# Reading a GrpE interface through minibinder mutations

A methionine lies in the middle of a largely helical site on GrpE from Gammaproteobacteria, with its flexible, nonpolar side chain flanked by charged neighbors. Facing the site are helices 1 and 3 of a 79-residue minibinder.

Target sequence: MSQHDERQTPHGEQDSAAENAPRPDIEKVQDGSEEYVDAGKASADSVAETDELMAELDQARAEAEQYRDQAVRAAAELENVRKRAQRDVESARKFAIEKFASELLGVRDSLELGLKAAEDNHGDFDKLKEGMEMTNRMLASSMEKVGIEPINPEGETFNPEYHEAVSTQPTDELAPNTVASVMQKGYTLNGRVLRAAMVTVAKPAGDS

Starting binder: SSPSNSMSPAEAAFLLAYAKWQRHVLRLVADDSDDHRELYEDFDDAVNRVLAGELSYDELEARRKAMVERFNEIMDENQ

Predicted complex (target, then binder):
Amino acid sequence: MSQHDERQTPHGEQDSAAENAPRPDIEKVQDGSEEYVDAGKASADSVAETDELMAELDQARAEAEQYRDQAVRAAAELENVRKRAQRDVESARKFAIEKFASELLGVRDSLELGLKAAEDNHGDFDKLKEGMEMTNRMLASSMEKVGIEPINPEGETFNPEYHEAVSTQPTDELAPNTVASVMQKGYTLNGRVLRAAMVTVAKPAGDS
Amino acid sequence: SSPSNSMSPAEAAFLLAYAKWQRHVLRLVADDSDDHRELYEDFDDAVNRVLAGELSYDELEARRKAMVERFNEIMDENQ
């Protein structure tokens, strides 16, 4: 990086190149007041004030440079933190499904074993049913381990955030606006709805 | 030491196939709790003893039914 000029001021129009103006190009005052200031008693107080102002200016410039250097370092550190956080998010996204995928392999293996057990065993429905029920319960447990939870709201008050009413059911056995049956379970992932439960909702039976 | 069996060879083969499948389900949840692990180890031992001729197929079926009931109890308790 050989660009120490990147902080150059923008291209300004250069009035100093304007030669046609009889400007006071001698702001250098060469009168006795400069000599008088350098030599007189009032001059001594003015020189001391000038020296103090120059020292204060140097101090302020040093502090400004220090604060600028601190700001540059802080900005660089912030950018490093931001880049690391972005990489961490990308890594988490890539491997987010690893645990669930591993749980699914177990379910897949169980289903394959169940199919093999059933191939030549036509009359033992009870053992097949039991194995399928065990597999289904294992799958439900695996889903819960990764934050997937069922929405199965039979008998609960209808909640449009989690439930989708596909029809109504006239009945006096349930309060109005109660879920009468669940046609399809819904699910959440870490509290966020993946799909709403499809339900029927009770309404008063007395209407025609 | 040949334990008695009332099952036909075909019935025994079918029982064993289902038992091995259900044992696999137990193995997949064995690490979830001490109760799951104990159930897996007990049923795995029963299957292996039948294969070694140390347990009858009638006894395996009785243990399989008890295993299913216990599995459902553990799953209910863990929820």
């Amino acid at each position: 990086m050989s660009q120490h000029d990147e902080r150059q001021t923008p291209h300004g129009e250069q009035d100093s190149a304007a030669e046609n103006a009889p400007r006071p190009d001698i702001e250098k005052v060469q009168d006795g007041s400069e000599e008088y200031v350098d030599a007189g008693k009032a001059s001594a107080d003015s020189v001391a004030e000038t020296d103090e102002l120059m020292a204060e200016l140097d101090q302020a410039r040093a502090e400004a440079e220090q604060y600028r250097d601190q700001a540059v370092r802080a900005a660089a550190e912030l950018e490093n933190v931001r880049k690391r956080a972005q990489r961490d998010v990308e890594s988490a996204r890539k491997f987010a499904i690893e645990k669930f995928a591993s749980e699914l392999l177990g379910v897949r293996d169980s289903l394959e074993l169940g199919l093999k057990a059933a191939e030549d065993n036509h009359g033992d429905f009870d053992k097949l049913k039991e194995g399928m029920e065990m597999t289904n319960r294992m799958l439900a447990s695996s889903m819960e381990k990764v934050g997937i939870e069922p929405i199965n709201p039979e008998g609960e008050t209808f909640n449009p955030e989690y439930h989708e009413a596909v029809s109504t059911q006239p009945t006096d056995e349930l309060a109005p606006n109660t879920v009468a049956s669940v046609m399809q379970k819904g699910y959440t992932l870490n509290g966020r709805v993946l799909r709403a439960a499809m339900v029927t909702v009770a309404k008063p039976a007395g209407d025609s | 030491s040949s334990p008695s069996n009332s099952m036909s060879p075909a019935e025994a083969a079918f029982l064993l196939a289902y038992a091995k499948w259900q044992r696999h389900v137990l193995r997949l949840v064995a690490d979830d709790s001490d109760d799951h692990r104990e159930l897996y180890e007990d049923f795995d031992d029963a299957v292996n003893r039948v294969l070694a001729g140390e347990l009858s197929y009638d006894e395996l079926e009785a243990r399989r039914k008890a295993m299913v009931e216990r599995f459902n109890e553990i799953m209910d308790e863990n929820q």

All structures and binding outcomes here are computed, and none is measured. Each step mutates the template, meaning the best design so far, and is compared with it. Residues numbered above 100 belong to the target, and all others named belong to the binder.

## Step 1

What does p.Trp21Leu do in helix 1?

Prediction: It ranks worse, and the template stays. Trp21 hydrogen-bonds to Ser110 and nestles among Leu113, Gly114, Leu128, Gly131 and Met132. The variant cannot be placed reliably. Leucine probably fills too little of the space over the glycines, and its side chain cannot hydrogen-bond.

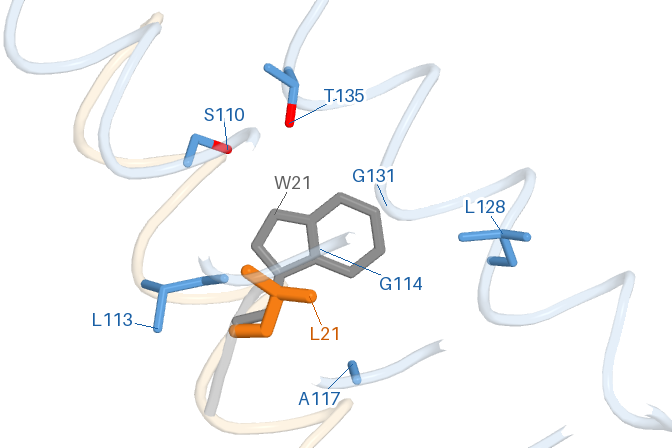
The p.Trp21Leu variant is laid onto the earlier pose, with the old side chain gray, the new one orange, and target residues including Ser110, Leu113 and Gly131 blue. Only one of the repeated predictions is pictured each time, with dashes for its possible hydrogen bonds; a bond that most other predictions lack is treated as absent in the text.

## Step 2

How does p.Phe14Trp in helix 1 fare with p.Arg64Tyr and p.Asp76Ile in helix 3?

Prediction: The trio comes out behind and is dropped. In the template, Phe14 touches Asp120 and Asn121, while Arg64 and Asp76 form salt bridges with Glu130 and Arg137, respectively. Losing those charges may matter, but the variant's pose is uncertain.

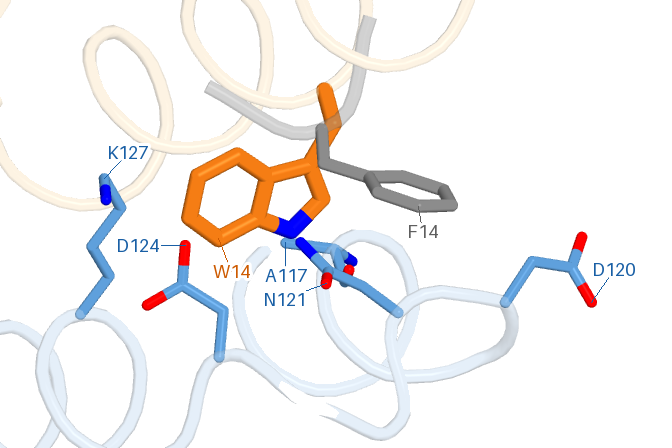
Here p.Phe14Trp is overlaid on the earlier pose near Asp120 and Asn121.

## Step 3

What follows from p.Gln22Tyr in helix 1?

Prediction: It ranks far better and becomes the template. Tyrosine keeps glutamine's hydrogen bond to the Lys127 backbone and its contacts with Gly131 and Met134. It also rests against Glu130 and hydrogen-bonds to it. A ring tipped with a hydroxyl seems well suited to this border between nonpolar and charged surface.

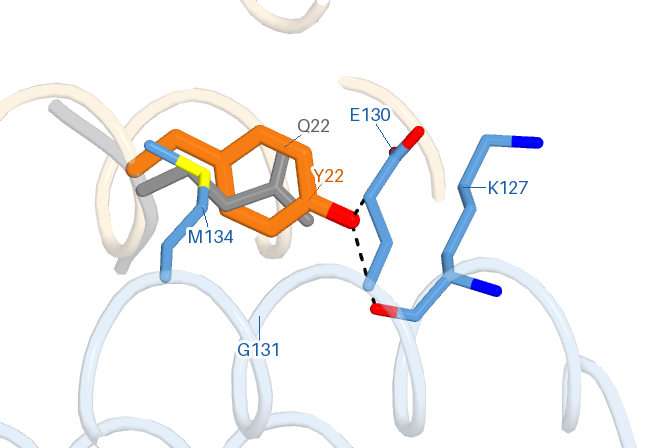
The view shows p.Gln22Tyr with Lys127, Glu130, Gly131 and Met134.

## Step 4

What about p.Tyr18Phe in helix 1 with p.Met67Gly in helix 3?

Prediction: The pair is expected to reduce affinity and is not kept. Without the hydroxyl, residue 18 no longer reaches Asn121 and Asp124 in the target's loop, and glycine gives up Met67's contact with Met134. Tyr22 also loses its hydrogen bonds. Either mutation could be responsible.

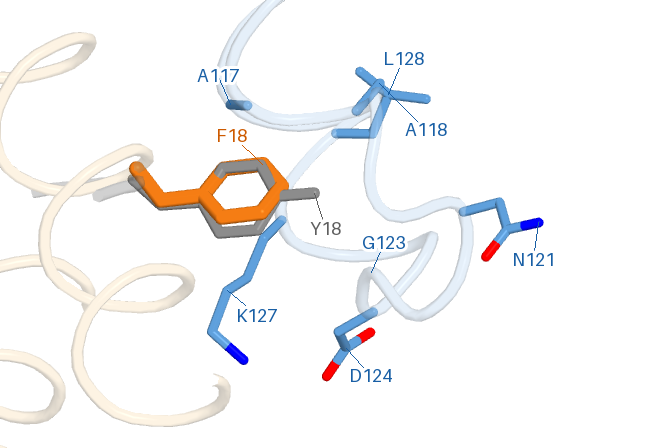
Asn121, Asp124 and Leu128 are drawn around p.Tyr18Phe.

## Step 5

How does p.Leu26Trp in helix 1 compare?

Prediction: It ranks worse, so leucine stays. Tryptophan leans on Met134, which leucine only grazes, but Met67 loses its own contact there. The large ring may simply displace a useful neighbor.

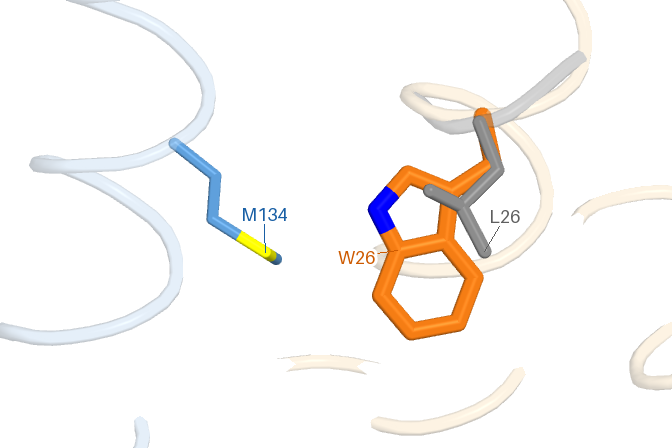
The mutation p.Leu26Trp appears beside Met134.

## Step 6

What if helix 3 takes p.Arg64Asn, p.Val68Tyr and p.Phe71Val?

Prediction: This variant falls far behind and is discarded. It has no dependable pose. Plausible costs include losing Arg64's bridge to Glu130, removing Phe71's ring from Met134 and Arg137, and adding bulk where Val68 only brushes the target.

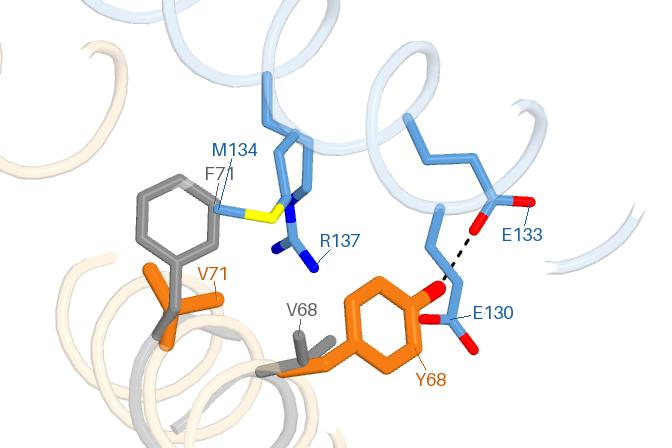
Both p.Val68Tyr and p.Phe71Val are shown with Glu130, Met134 and Arg137.

## Step 7

What comes of p.Phe14Ala and p.Asp32Tyr, far apart on helix 1?

Prediction: Together they are expected to enhance affinity, and both enter the template. Ala14 loses the Asp120 contact but hydrogen-bonds to Asn121 through the backbone. Tyr32 trades a salt bridge with Lys145 for packing against it and a hydrogen bond to Ser142. Removing a negative charge near Glu103 might also help, though neither mutation is tested alone.

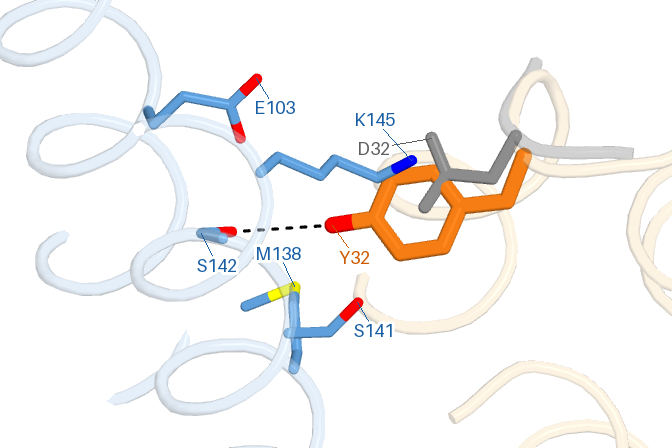
Glu103, Ser142 and Lys145 surround p.Asp32Tyr.

## Step 8

Where do p.Arg64Ala and p.Met75Ile in helix 3 leave the design?

Prediction: It ranks worse, and neither is retained. Ile75 touches Arg137 as methionine does, whereas Ala64 has no lasting contact with the target. The missing salt bridge to Glu130 is the likelier cause.

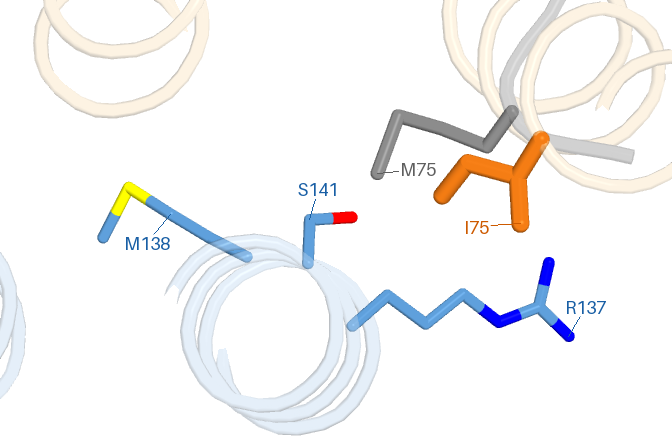
This close-up shows p.Met75Ile with Arg137, Met138 and Ser141.

## Step 9

How do p.Tyr18His and p.Phe71Val behave together?

Prediction: They come out far behind, leaving the template unchanged. No trustworthy pose emerges. Tyr18 normally meets Ala117, Asp124, Lys127 and Leu128, and Phe71 covers Met134 and Arg137, so smaller side chains may loosen the packing of both helices at once.

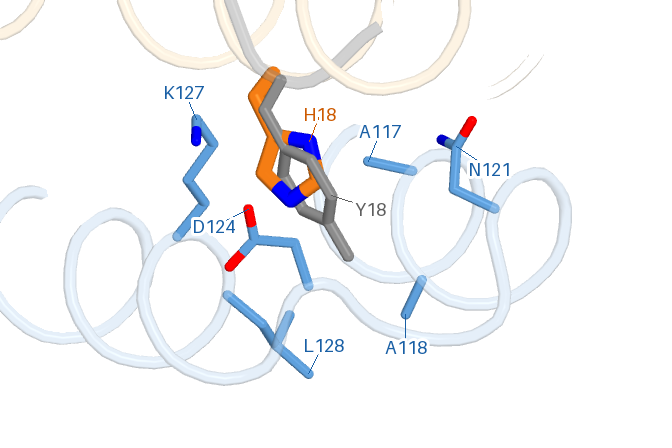
Ala117, Asp124, Lys127 and Leu128 frame p.Tyr18His.

## Step 10

What is the effect of p.His24Asn in helix 1?

Prediction: It ranks about the same and is not adopted. Asparagine keeps histidine's contact with Leu113 but not with Ser110, suggesting that the latter contributes little here.

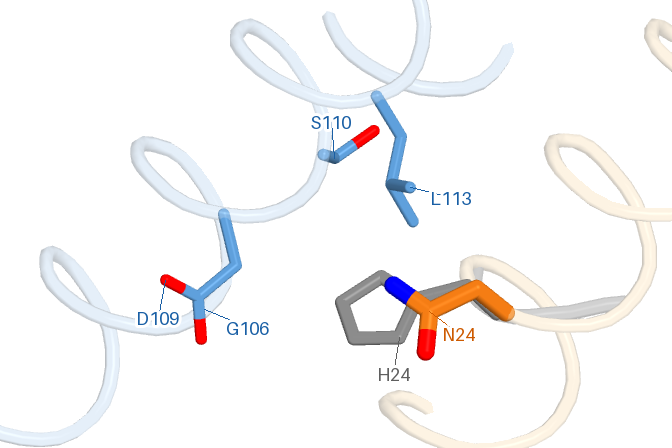
Ser110 and Leu113 appear alongside p.His24Asn.

## Step 11

What happens with p.Tyr32Arg?

Prediction: It comes out roughly level, and tyrosine stays. Arginine keeps a hydrogen bond to Ser142, adds one to Ser141 and forms a salt bridge with Glu103. It also brings positive charge close to Lys145, where tyrosine packs, which may cancel the gains.

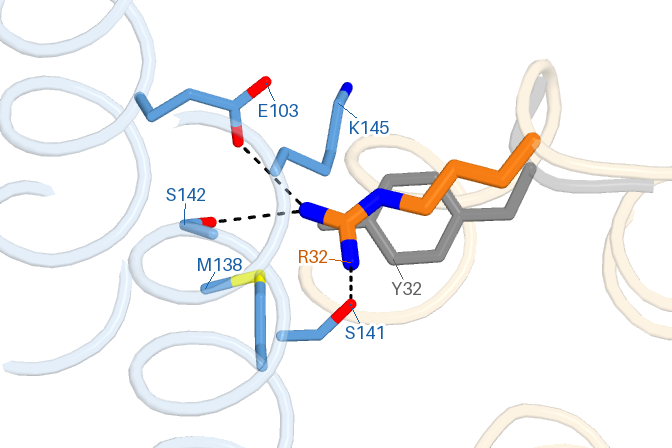
The view places p.Tyr32Arg among Glu103, Ser141, Ser142 and Lys145.

## Step 12

How does p.Leu15Tyr in helix 1 combine with p.Arg64His?

Prediction: Affinity is expected to fall, so the template holds. Tyr15 makes fuller contact with Lys127 than leucine does, but His64 offers Glu130 a hydrogen bond in place of a salt bridge. Tyr22 and Val68 lose touch with Glu130, so the cost may center on that glutamate.

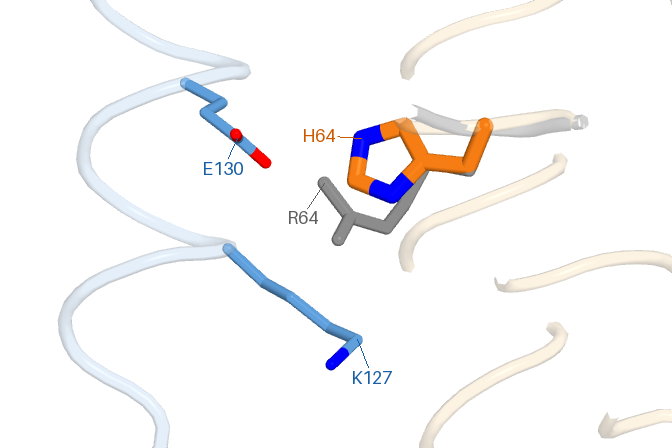
Lys127 and Glu130 are shown with p.Arg64His.

## Step 13

What do p.Leu15Glu and p.Trp21Ser bring?

Prediction: They rank far worse and are set aside. Glu15 gains a salt bridge to Lys127, while Glu61 in helix 3 loses its own. Of tryptophan's partners, Ser21 retains only Leu113. Emptying that hollow is probably the main cost, in line with step 1.

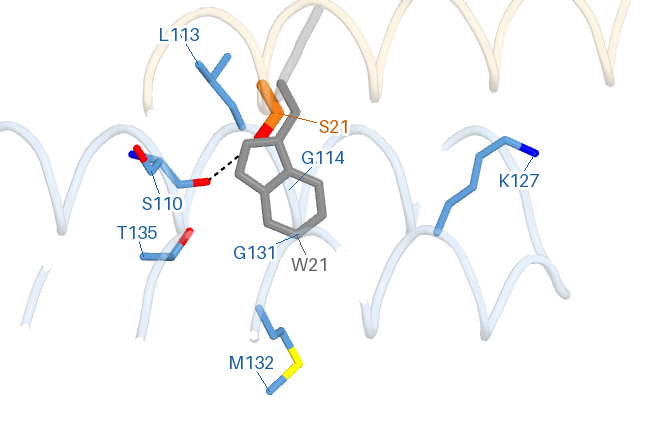
Ser110, Leu113, Gly114 and Gly131 are drawn around p.Trp21Ser.

## Step 14

What if p.Ala17Lys in helix 1 joins p.Tyr32Asn and p.Met75Gln?

Prediction: The ranking hardly moves, and the template remains. Lys17 rests on Ala117, which alanine only skims, and forms a salt bridge with Asp120. Asn32 hydrogen-bonds to Lys145 instead of Ser142, and Gln75 keeps the Arg137 contact while bonding to Ser141. These polar contacts may barely repay the cost of shedding water.

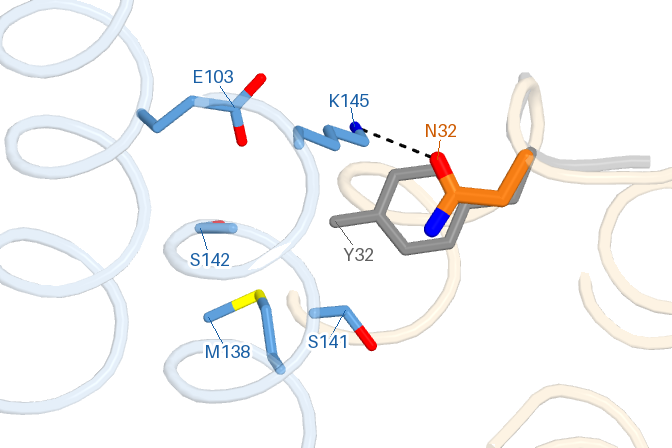
Here p.Tyr32Asn is seen with Ser142 and Lys145.

## Step 15

How do p.Tyr18Glu, p.Val68Arg and p.Met75Tyr fare?

Prediction: They are expected to reduce affinity sharply, and none is kept. In the template, Tyr18 lies against Ala117, Asp124 and Leu128, Val68 against Glu130, and Met75 against Arg137. Glutamate may suit that first, partly nonpolar and partly acidic spot poorly, but no reliable pose is available to check.

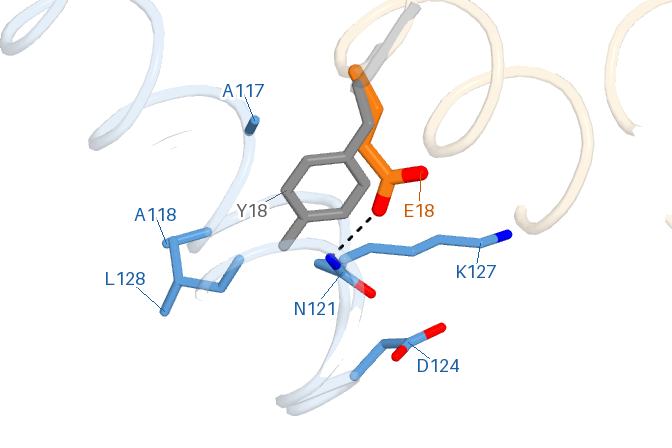
The close-up shows p.Tyr18Glu near Ala117, Asp124 and Leu128.

## Step 16

What results from p.Leu15Gln, p.His24Ser and p.Arg64Tyr?

Prediction: The set ranks worse and is dropped. Gln15 makes no persistent contact, and Ser24 hydrogen-bonds to Ser110 but leaves Leu113. Trp21 swaps its bond to the Ser110 side chain for one to Thr135. Tyr64 still touches Lys127, but the salt bridge and Tyr22's hydrogen bond to Glu130 disappear, again suggesting a cost at that glutamate.

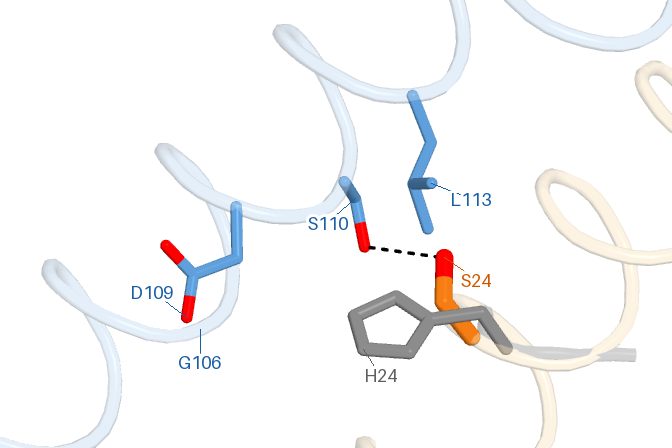
Asp109, Ser110 and Leu113 accompany p.His24Ser.

## Step 17

What does p.Trp21Leu do alongside p.Asp76Glu?

Prediction: The pair comes out far behind, and the template stands. Glu76 preserves the salt bridge with Arg137. Leu21 touches Ser110, Leu113 and Gly131, but loses tryptophan's hydrogen bonds and its reach to Gly114, Leu128 and Met132. Given step 1, leucine is the likelier cause.

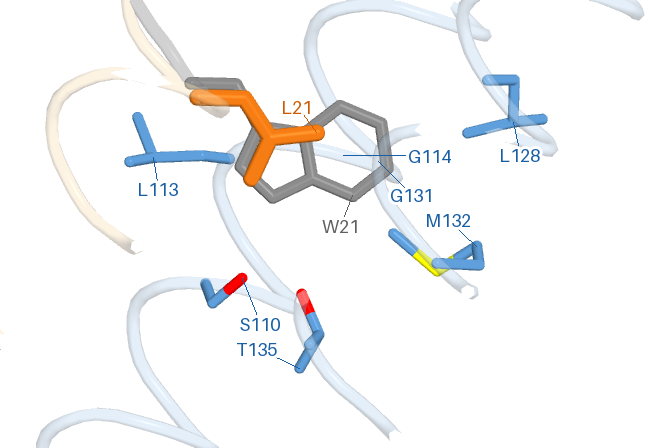
This view shows p.Trp21Leu with Ser110, Leu113, Leu128 and Met132.

## Step 18

What if helix 1 takes p.His24Phe, p.Val25Ile and p.Leu28Gln?

Prediction: The trio comes out ahead and becomes the template. Phe24 adds Asp109 to histidine's contacts with Ser110 and Leu113. Ile25 keeps Met134 but loses Met138, while Gln28 keeps Met138 but loses Gly106. Broader coverage by the phenyl ring could explain the gain, but the mutations' contributions cannot be separated.

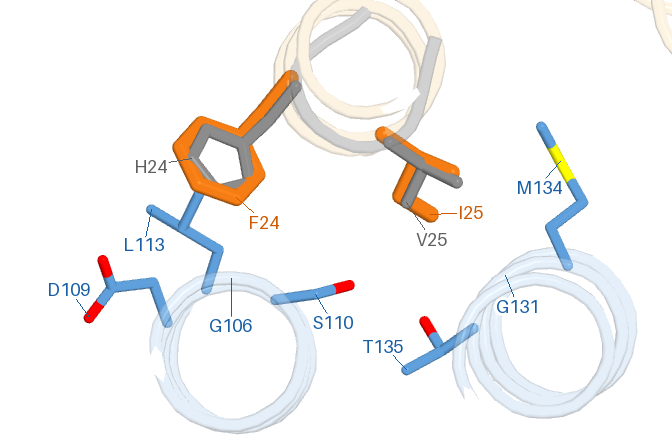
Both p.His24Phe and p.Val25Ile appear with Asp109, Ser110, Leu113 and Met134.

## The resulting design

The best design overall carries p.Phe14Ala, p.Gln22Tyr, p.His24Phe, p.Val25Ile, p.Leu28Gln and p.Asp32Tyr. It ranks far better than the start, and its interface is predicted with confidence.

Final binder: SSPSNSMSPAEAAALLAYAKWYRFILRQVADYSDDHRELYEDFDDAVNRVLAGELSYDELEARRKAMVERFNEIMDENQ

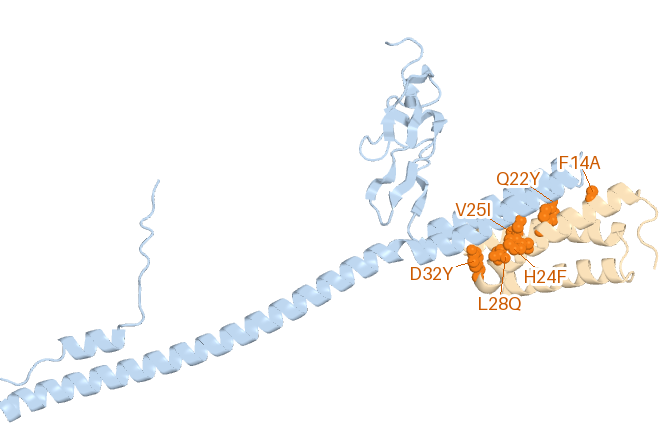
The whole final complex shows the target in pale blue, the binder in pale orange, and side chains that differ from the start as orange spheres.

## What does this target want from a binder?

The predictions favor an aromatic core on helix 1. Trp21 covers the space over Gly114 and Gly131 while bonding to Ser110, and Tyr22 links the Lys127 backbone, Glu130 and Met134. Single mutations support both choices. Tyr18 beside the target's loop also appears valuable, although it is only changed in combination.

On helix 3, the favored designs keep Arg64 paired with Glu130, Asp76 paired with Arg137, and nonpolar Met67 and Phe71 against Met134. Every variant lacking Arg64 ranks lower, always with other mutations present.

The edges allow more choice. Tyrosine, arginine and, in combination, asparagine rank alike at position 32. A small residue at 14 and phenylalanine at 24 each belong to an improved set.

The predictions argue against shrinking Trp21, replacing Tyr18 or Phe71, putting tryptophan at 26, or disturbing the contacts around Glu130. They favor preserving the central fit over collecting extra salt bridges at the rim.